# A minibinder interface on acyl-CoA-binding domain-containing protein 5

The binder covers a surface of strands and loops on acyl-CoA-binding domain-containing protein 5 from Dinophyceae. This surface comprises an exposed strand edge near the N-terminus of the sequence shown, a largely polar loop and a patch of nonpolar side chains.

Target sequence: MAFEGLNYPCWELLDCQGEVPQSRSGHTCALYNNRYLYIFGGFDGSSCFDDLYVLDLETRLWRRIEAGGDRPSGRASHSAVTDQLAGVMYIFGGSGSHFGYTNKRDLCEFCFETECWRLLSNPVEDTPSARYGQSMVAYQQGDQRGGAVELHLISG

Starting binder, 68 residues: MDRPDVLLANWPELSDEEREFRAVTAKSGDEYMAVVSLPDGEVLTFRSDDPERITVEVAELREAYERR

Here is the predicted structure of the unmutated complex.
Amino acid sequence: MAFEGLNYPCWELLDCQGEVPQSRSGHTCALYNNRYLYIFGGFDGSSCFDDLYVLDLETRLWRRIEAGGDRPSGRASHSAVTDQLAGVMYIFGGSGSHFGYTNKRDLCEFCFETECWRLLSNPVEDTPSARYGQSMVAYQQGDQRGGAVELHLISG
Amino acid sequence: MDRPDVLLANWPELSDEEREFRAVTAKSGDEYMAVVSLPDGEVLTFRSDDPERITVEVAELREAYERR
Repeated sequence: MAFEGLNYPCWELLDCQGEVPQSRSGHTCALYNNRYLYIFGGFDGSSCFDDLYVLDLETRLWRRIEAGGDRPSGRASHSAVTDQLAGVMYIFGGSGSHFGYTNKRDLCEFCFETECWRLLSNPVEDTPSARYGQSMVAYQQGDQRGGAVELHLISG
Repeated sequence: MDRPDVLLANWPELSDEEREFRAVTAKSGDEYMAVVSLPDGEVLTFRSDDPERITVEVAELREAYERR
């Protein structure tokens, strides 16, 4: 319990309009340019979503993104990380609509400027298995390294 | 109809530099997904079904960053 000495926030419920996504759980959030909140996937109690929405925190308007490219299948409990310099979001893993345990192991990249997905990898079964994490951290070595990104899988 | 709740963290006494510290959560059902943007451009995410834990973690991140 770390109450004392902390400066706690006051939470404001935003009144957002536009193309509002349906209620869901197990989705991911990615914040880009300290302004654009992206939500991908999730589960509504029956099936997994494969849609992508963006909320502009300044205008408070949601927009459904009609994404191109190698769109990921519907999933929940996946991981997401954002590379601010490259302008992309990475999605890893999760579970799909056919149950029970359809553990996904693909790595997908969404480019914010083009609004297109790219499949980066889909690991084969010869990696026996350690439960690789449900969260993933994109580590960018120094802003001066020409934009290279090292992806580190962290077990959640 | 049914939609996620989006909550924005406010610290009323923030400077302009401190305003770049942003924490947002999107809640659906019992689960919060918190996203914290640090002034150096790093973005951290975590999730919890306990709103008090989210609040404490956001406050701890801000305090750790301000001590730098």

All structures and binding outcomes here are computed predictions, with no experiment behind them. Each trial alters the parent, meaning the best design so far, and is compared with it.

## The N-terminal loop and first strand

Trial 1 makes the change D5G, and the variant is predicted to bind about as well as the parent. Binder D5 rests against target L13, whereas glycine keeps no steady contact and the binder adopts a different pose. The tie therefore says little about the original contact, and D5 is retained.

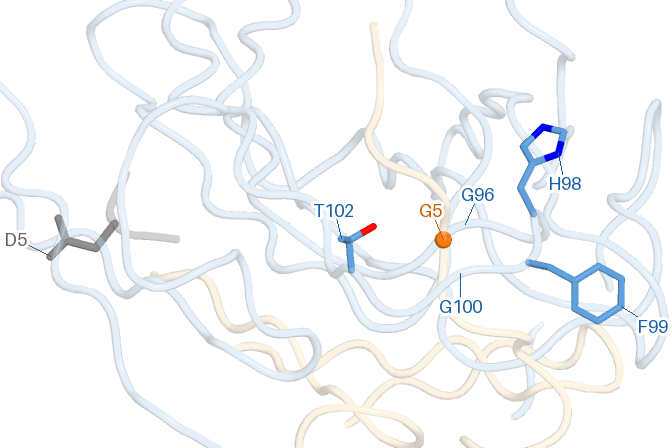
D5G near target H98, F99 and T102, with the old binder laid onto the new pose (old side chain gray, new orange, target residues blue). Here and below, any dashes link polar atoms that lie close in one sampled model; the description keeps to bonds found in a majority of the models.

Trial 2, P4V, gives greatly improved predicted binding. Binder V4 keeps the packing against target P21 and adds a backbone-to-backbone hydrogen bond with it, plausibly because valine has the amide hydrogen that proline lacks and favors an extended chain. Elsewhere, binder R19 gains a backbone hydrogen bond to target N34 and binder E31 meets target S25, while binder V6 loses its packing with target L14. The P4V variant becomes the parent.

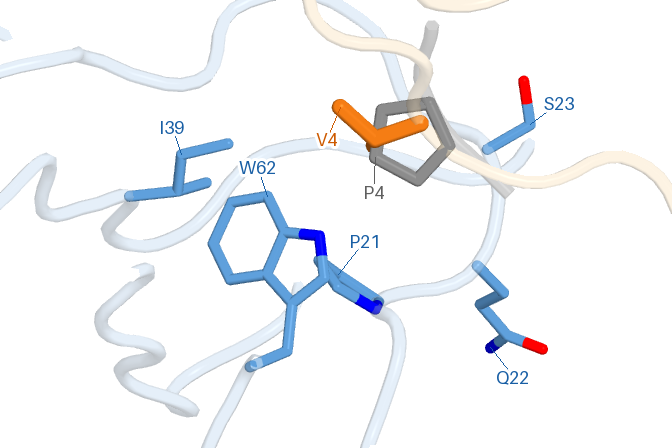
P4V with target P21, Q22, S23, I39 and W62.

In trial 3, modelled binding by the V4A/E20G variant falls far behind that of the parent. Binder A4 only grazes target P21 and loses the backbone bond, which suggests that an amide hydrogen is not enough without a side chain to seat it. Binder position 20 hardly reaches target N34 before or after, but glycine could loosen its loop, so the loss cannot be assigned to V4A alone.

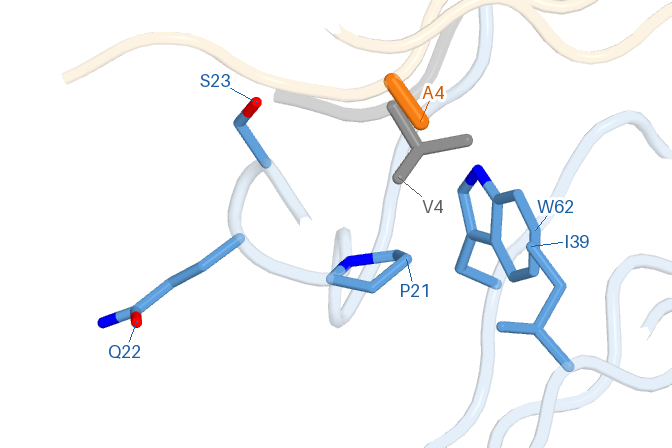
V4A with target P21, Q22, S23, I39 and W62.

## The sheet and its flanking contacts

Trial 4 introduces E31A/E60I, and the variant is predicted to bind more weakly. In the parent, binder E31 lies against target S25 and hydrogen bonds to the backbone of target G26, while binder E60, on the helix, touches target L6. Neither replacement holds a steady contact, and the pose changes. Alanine cannot reproduce the carboxylate's hydrogen bond, although either change may contribute.

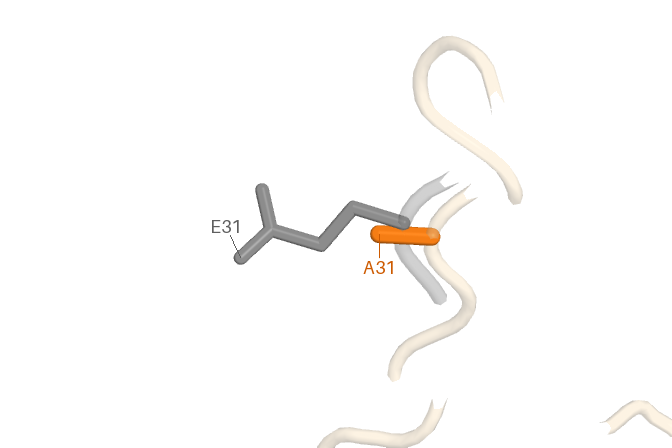
E31A, with the old binder laid onto the new pose and no target residue close enough to be drawn.

For trial 5, L7Y/V24W, the result is improved predicted binding. On the first strand, binder Y7 keeps leucine's contacts with target W11 and L13 and adds target E12. On the second, binder W24 reaches target L31 as well as L57, which valine already touches. Among other adjustments, binder V43 gains target L31 and binder V6 loses target L37 and W62. The larger aromatic side chains probably cover the surface more fully, but neither is tested alone. Both are carried forward alongside V4.

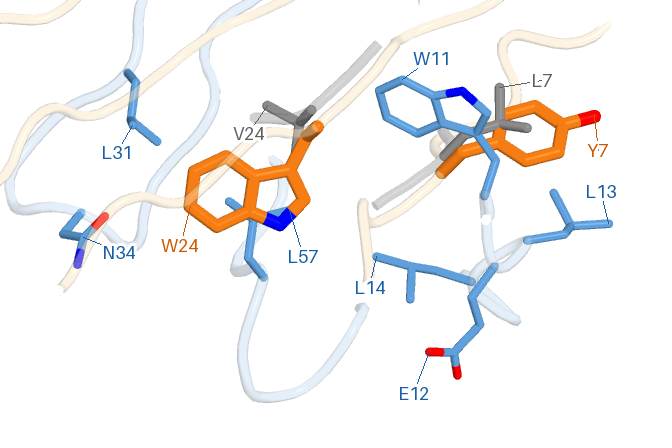
L7Y/V24W with target W11, E12, L13, L31 and L57.

In trial 6, computed binding by the V4P variant trails that of the parent. The restored proline touches target V20 and P21 but gives up the backbone bond to P21 and the packing that valine now makes with target I39. This single reversal supports the reading that binder position 4 contributes through both its backbone and its side chain.

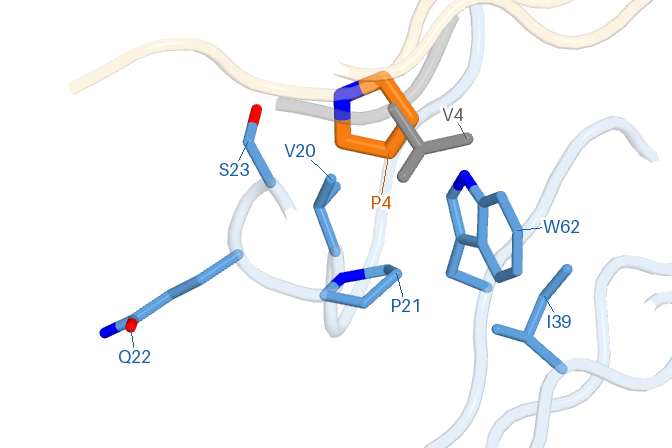
V4P with target V20, P21, S23 and I39.

Trial 7 makes N10R, and the variant is expected to bind much as the parent does. Binder position 10, at the end of the first strand, keeps its backbone pairing with target C10, while its hydrogen bond to target E12 becomes a salt bridge. The cost of removing water from the charges may offset their attraction. Binder N10 stays.

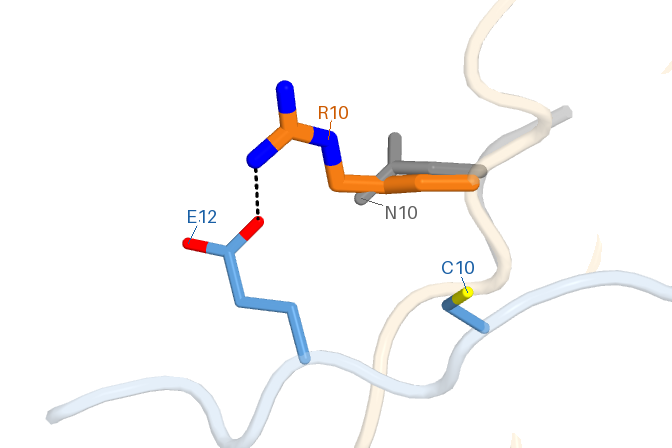
N10R with target C10 and E12.

Trial 8, E31I/E60R, gives much poorer predicted binding. Binder E31 in this parent touches target S25 and hydrogen bonds to target H27 and the G26 backbone. Isoleucine keeps none of these, and binder R47 also loses its bond to the target H27 backbone. Binder position 60 is marginal both as glutamate and as arginine. Together with trial 4, this suggests that the target's polar loop favors a hydrogen bond acceptor at binder position 31, though both trials also alter position 60.

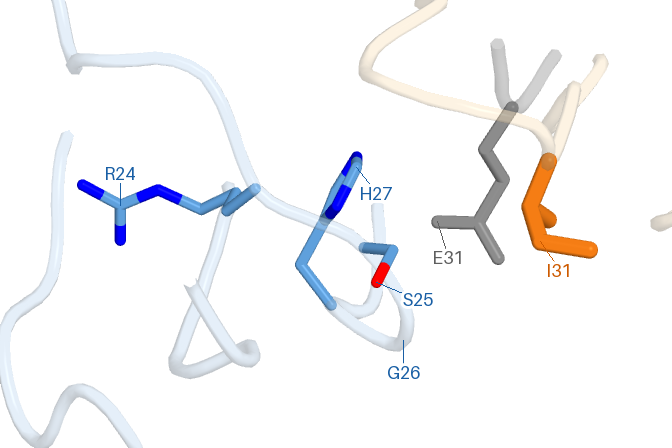
E31I with target R24, S25, G26 and H27.

In trial 9, modelled binding by the L14V/A23H variant lies far below that of the parent. Binder position 14 has no steady target contact in either form, and binder position 23 only brushes target W11. Elsewhere, binder W11 loses its bond to the target N7 backbone and binder P12 leaves target C10, while new packing forms at target Y8 and L6. These contacts do not readily explain so large a loss.

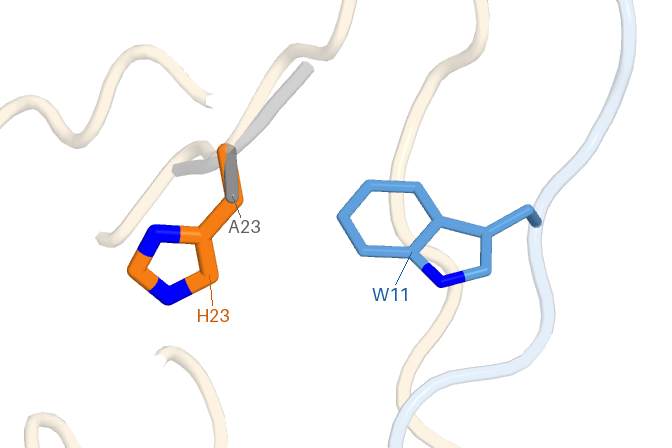
A23H with target W11.

Trial 10 introduces W11F in the binder, and the variant is predicted to bind about equally well. Tryptophan in this loop touches target N7 and P9 and hydrogen bonds to the N7 backbone. Phenylalanine lacks that donor and settles against target Y8 and P9. New contacts from binder P12 and E13 to target Y8 may help compensate. The parent keeps its tryptophan.

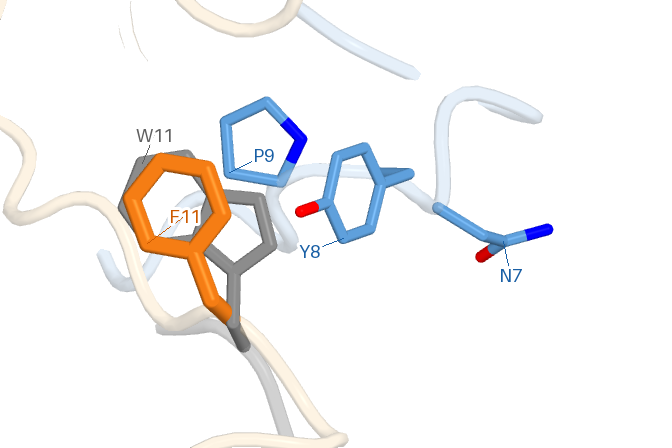
W11F with target N7, Y8 and P9.

## Strand and helix positions

For trial 11, A26P, the result is much poorer predicted binding. Binder A26, in the second strand, makes only glancing contact with target C29, and the proline variant cannot be placed on the target with confidence. Proline probably disturbs the strand by restricting the backbone and removing an amide hydrogen.

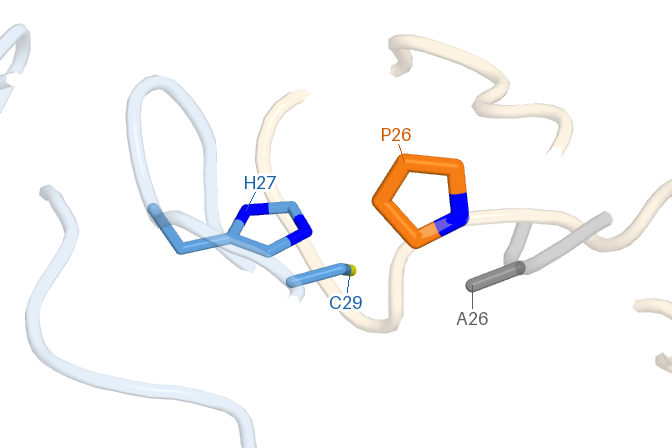
A26P near target H27 and C29, with the variant laid onto the earlier design's pose.

In trial 12, computed binding by the D5Q/E63P variant falls far short of the parent's. Binder D5 contacts target L13 and binder E63 contacts target L6 in the parent, but the variant has no reliable pose to compare. Proline in the helix is a reasonable suspect, although its effect is not separated from that of D5Q.

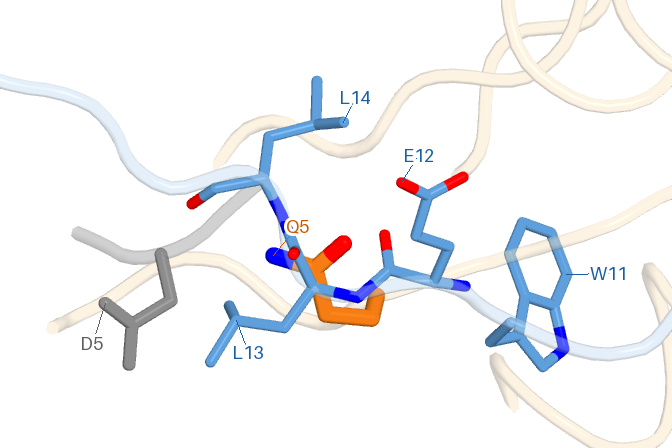
D5Q near target W11, E12, L13 and L14, with the variant laid onto the earlier design's pose.

Trial 13 makes L8F/L14F, and the variant is expected to bind much like the parent. Binder F8 preserves both the backbone pairing with target E12 and the packing against target L14, while binder position 14 still makes no steady contact. The added bulk finds no new partner, and neither change is kept.

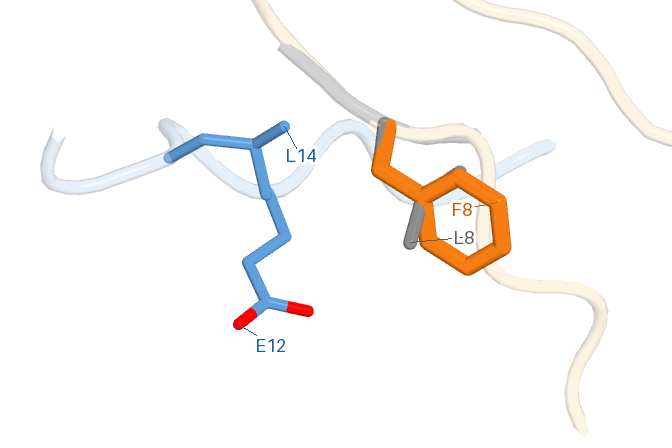
L8F with target E12 and L14.

Trial 14, M33L/A59L, leaves predicted binding essentially unaffected. Binder L33, on the third strand, adds target H27 and T28 to methionine's contact with target C29. On the helix, binder L59 reaches target P9 as well as Y8. However, binder W11 and G29 lose their hydrogen bonds to target N7 and S23, respectively, which may cancel the extra packing. The parent is unchanged.

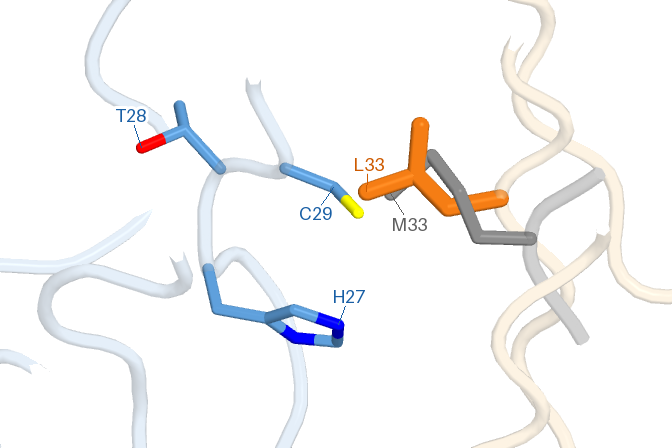
M33L with target H27, T28 and C29.

## Contacts along the target's polar loop

In trial 15, modelled binding by the A26E/R47Y variant trails far behind that of the parent. Binder R47, on the fourth strand, donates a hydrogen bond to the target H27 backbone in the parent, and binder A26 sits at the fringe of target C29. No dependable pose emerges for the variant. Crowding or charge at position 26 and loss of the arginine are all possible causes.

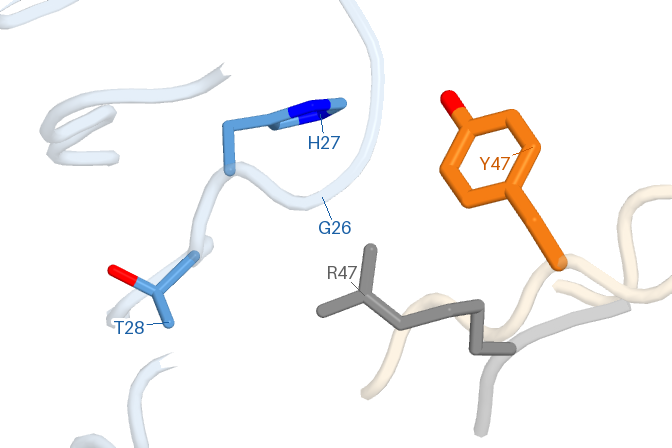
R47Y near target G26, H27 and T28, with the variant laid onto the earlier design's pose.

Trial 16 introduces D2R/R22N, and the variant is predicted to bind far more weakly. Binder D2 hydrogen bonds to target S23 through both backbone and side chain, whereas arginine there holds no steady contact. Binder R22 bonds to the target N34 backbone, but the shorter asparagine lies against target H27 in a shifted pose. Binder R3 also loses its backbone bond to target S23. The original polar contacts may help fix the binder's position, though their roles are not separated.

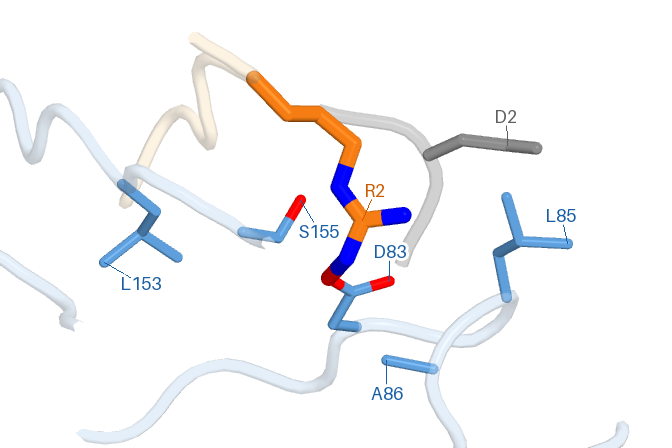
D2R near target D83, L85, A86, L153 and S155, with the old binder laid onto the new pose.

## The whole interface

The best design carries P4V/L7Y/V24W and is predicted to bind far better than the starting binder, with a confidently modelled interface.

Final sequence: MDRVDVYLANWPELSDEEREFRAWTAKSGDEYMAVVSLPDGEVLTFRSDDPERITVEVAELREAYERR

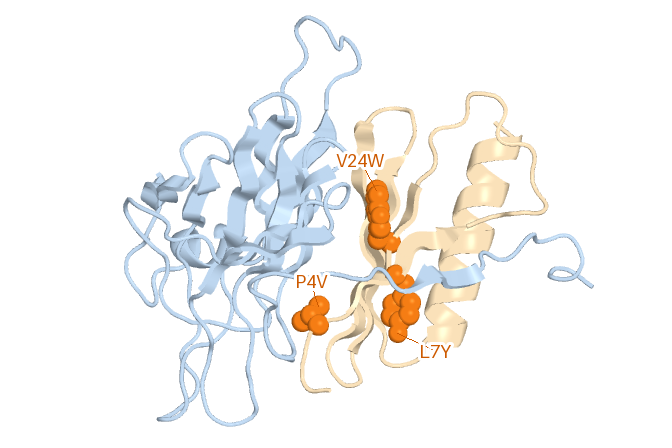
The final complex, with the target pale blue, the binder pale orange and the P4V/L7Y/V24W side chains as orange spheres.

The predictions favor a binder that pairs its backbone with the target's. Binder V6, L8 and N10 pair with target L14, E12 and C10, and binder D2 and V4 pair with target S23 and P21. Position 4 gives the clearest lesson: valine, which offers both an amide hydrogen and a branched nonpolar side chain for target P21 and I39, is preferred to proline and probably to alanine.

Around this pairing, the predictions favor aromatic residues at binder positions 7 and 24, taken together, over target W11 and L13 and target L31 and L57. They also favor keeping the polar side chains of binder E31 and R47 at target G26 and H27, binder D2 at target S23 and binder R22 at target N34, although this evidence comes from paired changes. Binder positions 8, 10, 11, 33 and 59 tolerate the substitutions tried without a predicted gain, so extra packing or a new salt bridge is not sufficient in itself.

The changes to avoid, on these predictions, are proline at binder positions 4 and 26 and probably in the helix, and replacements that strip hydrogen bonds from the target's polar loop. Positions with little target contact also call for care, since changes there can bring large predicted losses.